# A nanobody against a DUF3055 family protein

The target was a DUF3055 family protein from Bacillaceae.

Target sequence: MKNISYLKDEIQDAKAQFISFKGDNKRFDLVIFTSPFFSEDKIVLDLNTNKYSKLNQETIEKTSDVEHALHYNEMEADEFRLFVKPLLKSDS

Starting nanobody, numbered sequentially along the chain: QVQLQESGGGLVQAGGSLRLSCAVSGITVSSAYMYWYRQAPGKQRELVAIIGPTGRTGYADSAKGRFTISRDNTKNTVYLQMDNLKPEDTAVYYCNAILKSRDYWGQGTQVTVSS

Predicted structure:
């Protein structure tokens, strides 16, 4: 009988940026998690729907990573991109 | 080579208006996310206004109702119309563009609002 073991078991610090804004049809209450563990991606969590997506400057433009992952309609996704894209900047 | 050049800053009395311009070369403004930021002495740089590729705009609460971002695609230029200016609007205003994963900044233009 084989015992279960962790493939990875690390504790790391992460930054959480809490941001809220109103769009025309929706209030956005988001947490953006940054950690070296995510490399160039950030995890964006919608506190109102408990949905999240792992995003970077490229994937935030994709329907699969925003509309589908976060359950946003076209208008909500456009508003989300407008305000969130500058928050996905990374230092060079 | 991408360049962003702000202009239109200066001294203005409270209640007055200014129009800032950001002339852009090397990228097409209608393909980018374009931003105005400002930084007052001793304060962190803050977002003021946004215009995205679809033409949709967004504003910080401090700018809503007084400032209007727009663009002219034939001149490849982004504007910030600032009306009913207040002393607390005094800052260096920066134009910023994001295209794909590239981030571009202008040099800034000083806006000073006297009482």

All structures and outcomes described here came from calculation, and none was measured.

## The CDR3 edge

The first mutant, D103G, gave a predicted loss of affinity against the starting design, the initial reference. Asp103 in CDR3 had lain against target Lys89 and formed a salt bridge with it. Glycine cannot supply that charge, a likely cause of the loss, although the mutant could not be placed reliably on the target.

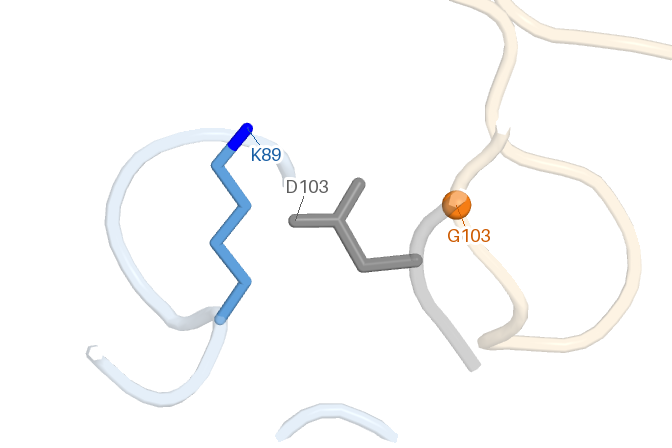
D103G beside target Lys89, with the old side chain in gray, the new residue in orange and the target in blue. The close-ups each come from a single predicted structure, whose polar contacts are dashed; the discussion ignores those that don't recur across predictions.

S101Y was also expected to reduce affinity. Ser101 of CDR3 had rested on target Gln57. A bulky ring may have been hard to accommodate there, but the model was too uncertain to tell.

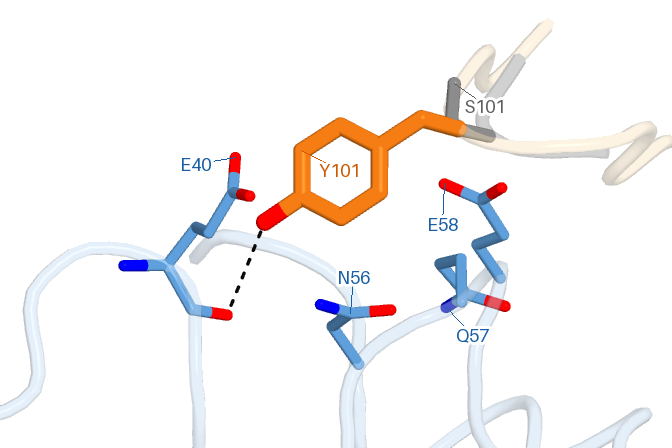
S101Y with target Glu40, Asn56, Gln57 and Glu58.

## The CDRs along the target helices

Predicted affinity decreased with Y33W. In CDR1, Tyr33 had hydrogen-bonded to target Glu61 while packing against that residue, Leu82 and Lys85. Tryptophan, which gave no dependable binding mode, is larger and lacks the hydroxyl, so aromatic character alone was apparently insufficient.

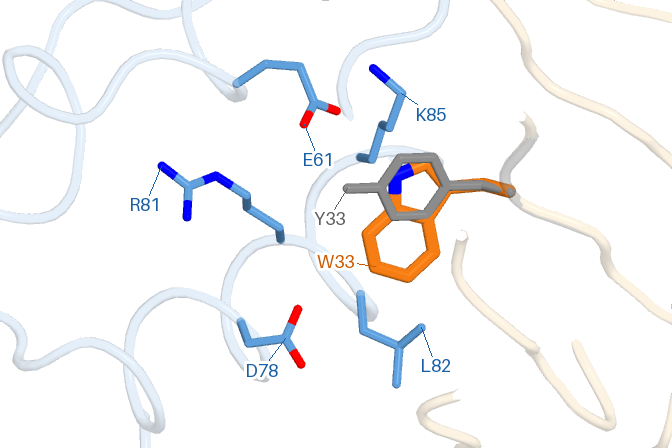
Y33W laid onto the reference pose, with target Glu61, Asp78, Arg81, Leu82 and Lys85.

The calculation disfavored R56H. Arg56 in CDR2 had formed salt bridges with target Asp24 and Glu79 and lain along Asp78, Glu79 and Leu82. The mutant's contacts were uncertain, but a short, mostly neutral, polar ring probably reproduced neither the charge pairing nor the aliphatic packing.

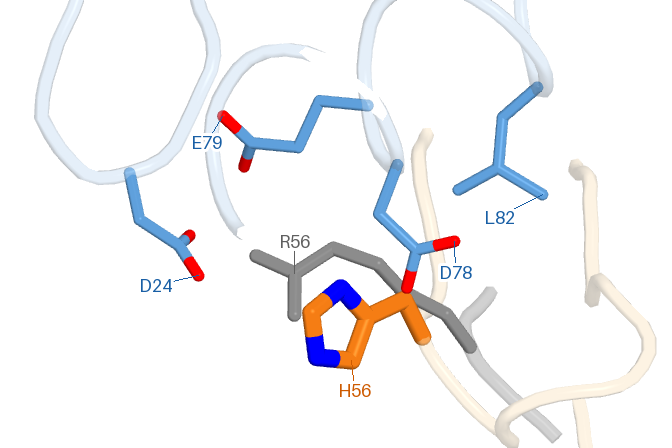
R56H with target Asp24, Asp78, Glu79 and Leu82.

K100P+D103M was predicted to destabilize the complex, and no convincing arrangement emerged. In CDR3, Lys100 had only grazed target Gln57 and Lys85, whereas Asp103 had paired with target Lys89. Methionine removed that charge and proline may have strained the loop, but their effects could not be separated.

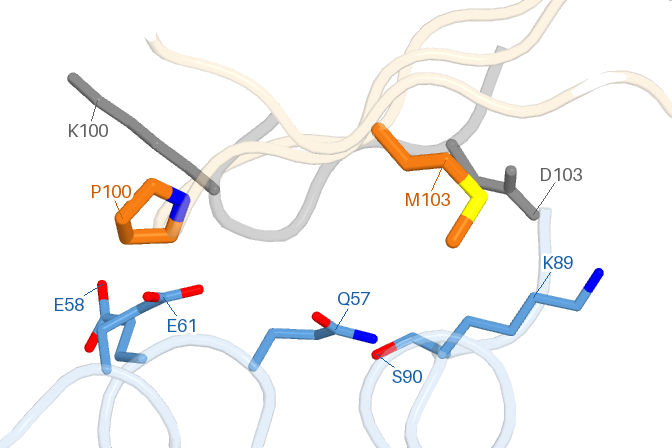
K100P+D103M with target Gln57, Glu58, Glu61, Lys89 and Ser90.

Y33R brought a predicted loss. In principle, arginine could have paired with target Glu61, the tyrosine's hydrogen-bond partner, yet the binder found no well-defined position. The flat ring lying on target Leu82 and Lys85 seems to have been hard to replace with a flexible, charged chain.

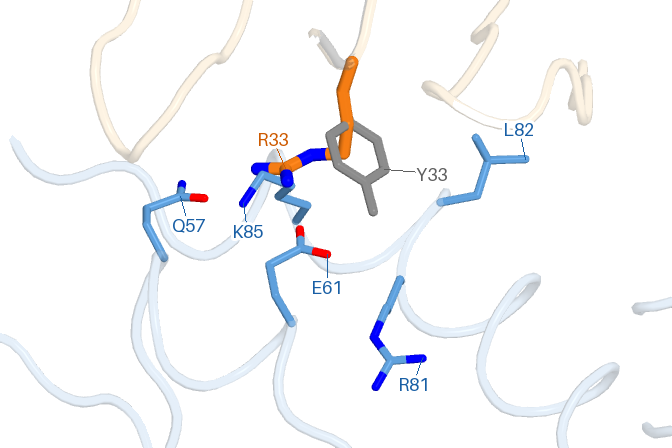
Y33R laid onto the reference pose, with target Gln57, Glu61, Arg81, Leu82 and Lys85.

With Y35R, predicted affinity again decreased. Tyr35 of CDR1 had packed on target Pro86, and aromatic rings generally sit well against proline. Arginine presumably suited that nonpolar surface less, though its own contacts could not be established.

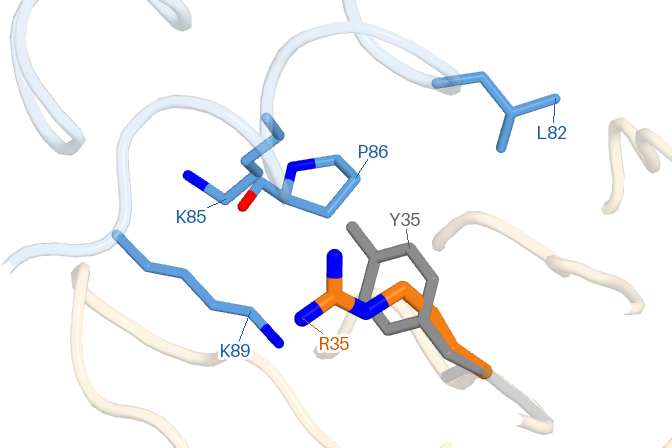
Y35R laid onto the reference pose, with target Leu82, Lys85, Pro86 and Lys89.

## Around target Leu82 and Phe83

I50L+R56L was predicted to stabilize the complex and became the reference. In CDR2, Leu50 covered target Leu82 and Phe83 as isoleucine had. Leu56 gave up the arginine's salt bridges but kept its packing on target Asp78, Glu79 and Leu82. Elsewhere, binder Tyr35 gained a hydrogen bond to the backbone of target Leu82, and the backbone of binder Lys100 gained one to target Lys85. The salt bridges were thus dispensable in this combination, perhaps because nonpolar fit mattered more on this patch. Neither mutation was tested alone, so the credit belonged to the pair.

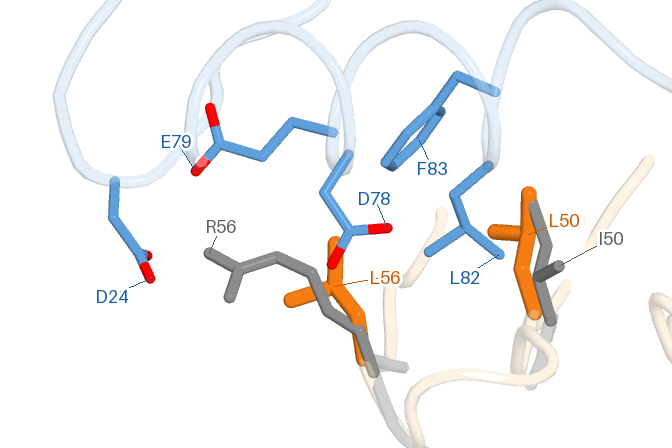
I50L+R56L with target Asp24, Asp78, Glu79, Leu82 and Phe83.

L50Y+L56N produced a large predicted loss and left the binding mode unresolved. Both binder leucines had touched target Leu82, with Leu50 also reaching target Phe83. Tyrosine may have crowded this patch, asparagine may have been too short and polar to cover it, or both.

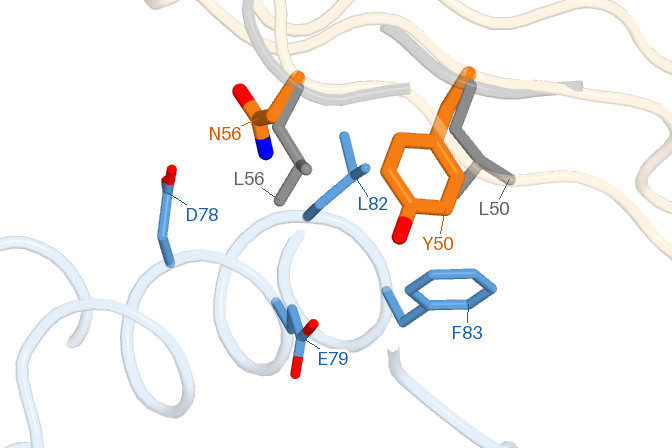
L50Y+L56N laid onto the reference pose, with target Asp78, Glu79, Leu82 and Phe83.

G58R+I98L was strongly disfavored. Gly58 in CDR2 had just brushed target Leu82 and Phe83, while Ile98 in CDR3 had packed on target Lys85, Pro86 and Lys89. A long, charged residue beside the hydrophobic patch was one plausible cause and altered branching at position 98 another, with no trustworthy model to decide between them.

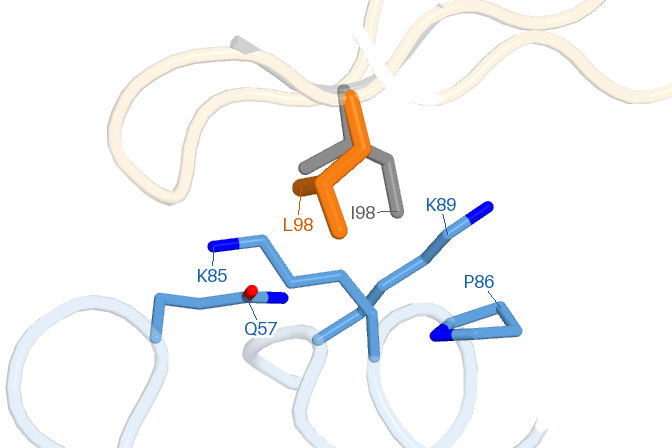
I98L from the double mutant, laid onto the reference pose with target Gln57, Lys85, Pro86 and Lys89.

Y33I was expected to reduce affinity sharply. In this reference, binder Tyr33 still hydrogen-bonded to target Glu61 and lay against it, Arg81, Leu82 and Lys85. Isoleucine has neither that reach nor a polar tip, and the mutant could not be docked with confidence. Together with the tryptophan and arginine results, this suggested a site suited to tyrosine's particular shape and chemistry.

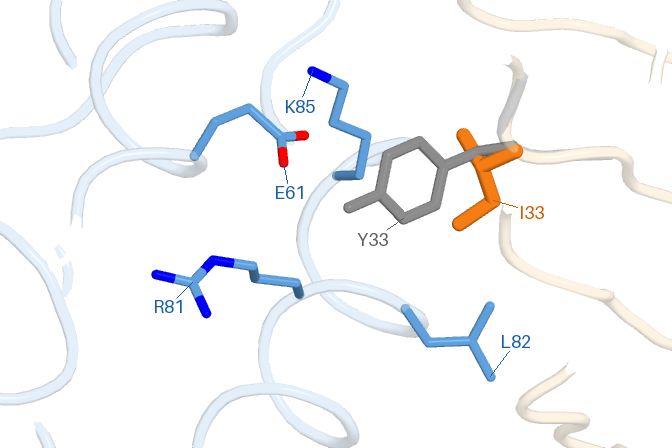
Y33I laid onto the reference pose, with target Glu61, Arg81, Leu82 and Lys85.

## Between target Glu61 and the Leu82 helix

Predicted affinity increased with I98F, which was carried forward. The binder shifted on the target: where Ile98 had met target Lys85, Pro86 and Lys89, Phe98 met Ile60, Glu61 and Lys85. Binder Tyr33 let go of target Glu61 and Lys85 and instead packed on and hydrogen-bonded to Asp78, while binder Tyr35 added packing on target Leu82. The larger ring probably helped by spanning the two helices, though the wider rearrangement may also have contributed.

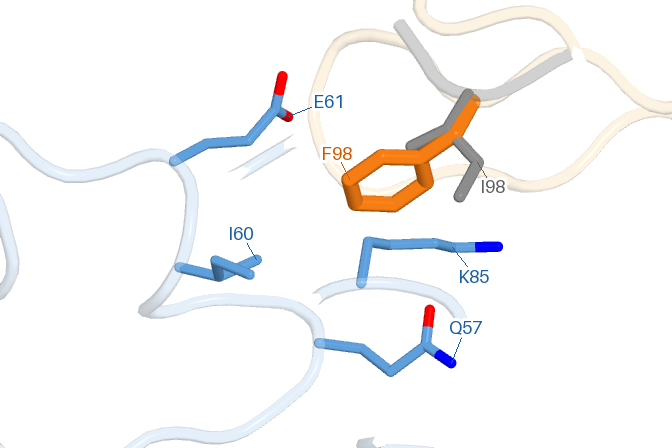
I98F, with the earlier binder laid onto the new pose, beside target Gln57, Ile60, Glu61 and Lys85.

L99R gave a predicted gain and joined the reference. Both leucine and arginine at this CDR3 position made only glancing contact with target Glu61, so the contacts did not explain the result. Longer-range attraction to the glutamate was one possibility.

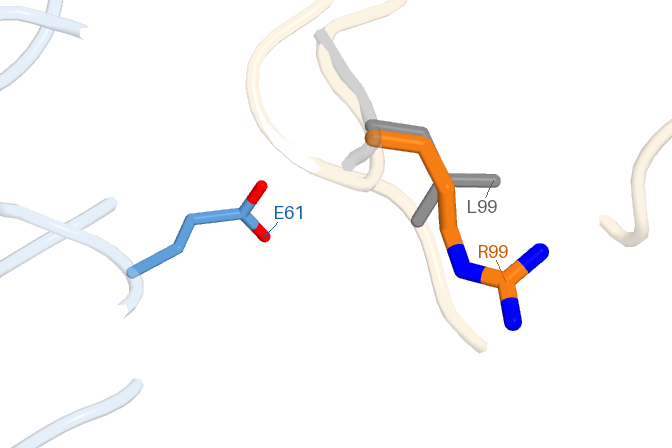
L99R beside target Glu61.

I51S was predicted to destabilize the complex. This CDR2 residue scarcely reached target Leu82 before or after, leaving no explanation at the interface. Isoleucine here usually points into the nanobody's own core, so serine may have supported the loop less well.

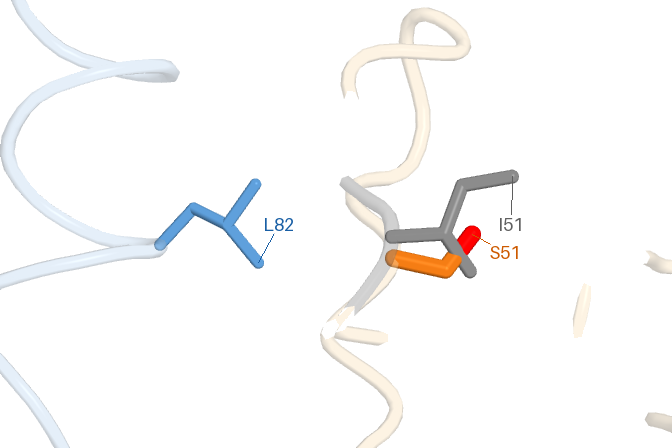
I51S beside target Leu82.

The calculation favored K100Y, and it was kept. Tyr100 of CDR3 made the same backbone hydrogen bond to target Glu61 as lysine had, and the changes lay elsewhere. Binder Arg99 now formed a salt bridge with that glutamate, the backbone of binder Ser101 hydrogen-bonded to target Gln57, and Pro53 in CDR2 packed on target Asp78. The benefit therefore looked indirect, perhaps arising from a better-seated loop.

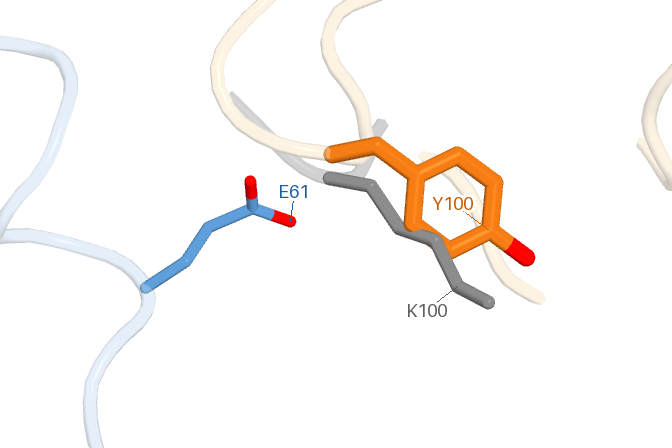
K100Y beside target Glu61.

Predicted affinity decreased steeply with Y35F. Binder Tyr35 had packed on target Leu82 and Pro86 and hydrogen-bonded to the Leu82 backbone. Phenylalanine lacks only the hydroxyl, yet no reliable complex was obtained, which pointed to that hydrogen bond as an important anchor in this reference.

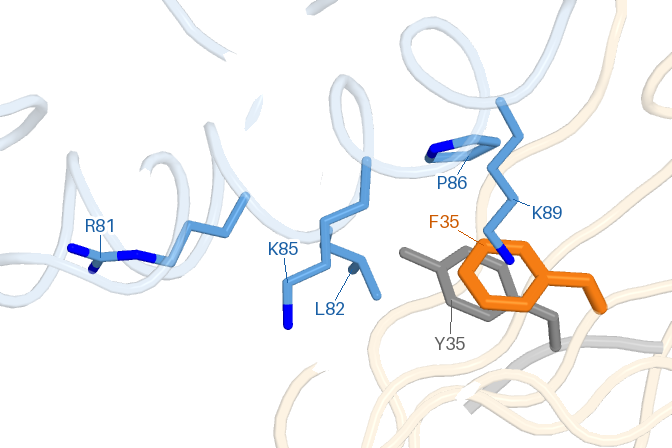
Y35F with target Arg81, Leu82, Lys85, Pro86 and Lys89.

F98Q led to a large predicted loss. Binder Phe98 had by then been touching target Gln57, Ile60, Glu61 and Lys85, whereas glutamine lay on Lys85 and Lys89. In CDR3, Ser101 lost its hydrogen bonds to target Gln57 and Glu58, and Asp103 lost its bond to target Gln57. New packing of binder Tyr33 on target Lys85 and binder Thr54 on target Asp78 did not compensate. The ring appeared to hold CDR3 against this side of the site.

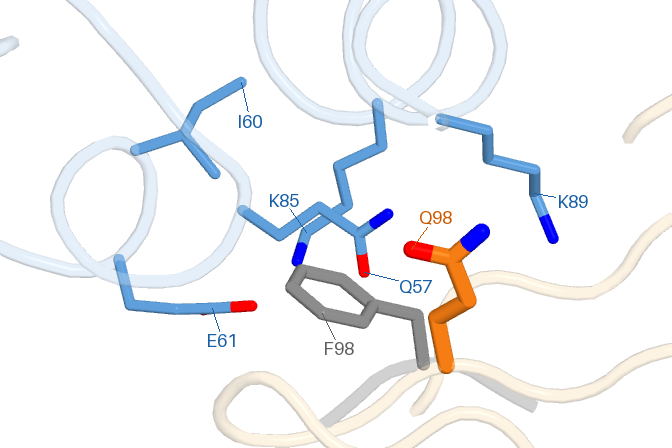
F98Q with target Gln57, Ile60, Glu61, Lys85 and Lys89.

## The whole interface

The best design carried I50L+R56L+I98F+L99R+K100Y. Its interface was modelled with confidence, and its predicted gain over the start was large.

Final sequence: QVQLQESGGGLVQAGGSLRLSCAVSGITVSSAYMYWYRQAPGKQRELVALIGPTGLTGYADSAKGRFTISRDNTKNTVYLQMDNLKPEDTAVYYCNAFRYSRDYWGQGTQVTVSS

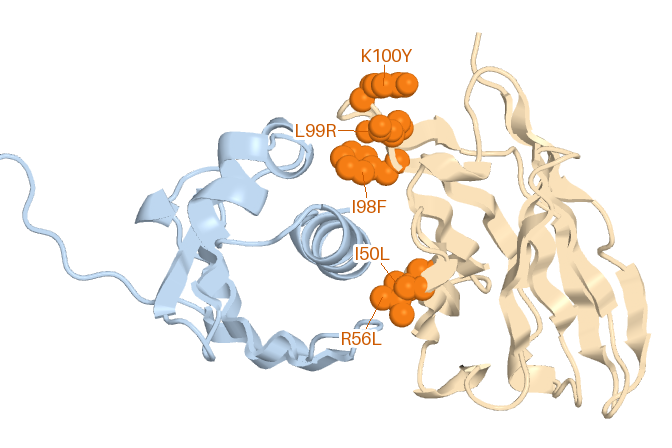
The final complex, with the target in pale blue, the binder in pale orange and the side chains that differ from the start as orange spheres.

The predictions favored a binder that covered target Leu82 and Phe83 with aliphatic side chains, here the paired leucines at positions 50 and 56. They preferred tyrosine at binder positions 33 and 35, each packing on the same helix and hydrogen-bonding to it, at target Asp78 and the Leu82 backbone respectively. At binder position 98 they favored a phenylalanine reaching from target Lys85 to Ile60 and Glu61.

Around this core, the preferred CDR3 offered polar partners: Arg99 for target Glu61, a small Ser101 for target Gln57, Glu58 and Glu61, and an acidic Asp103 for target Lys85 and Lys89. Binder Tyr100 and Ile51 seemed to help indirectly. The calculations argued against replacing either CDR1 tyrosine, even by phenylalanine at position 35, and against glutamine at 98, histidine at 56, a bulky ring at 101 or removal of the charge at 103.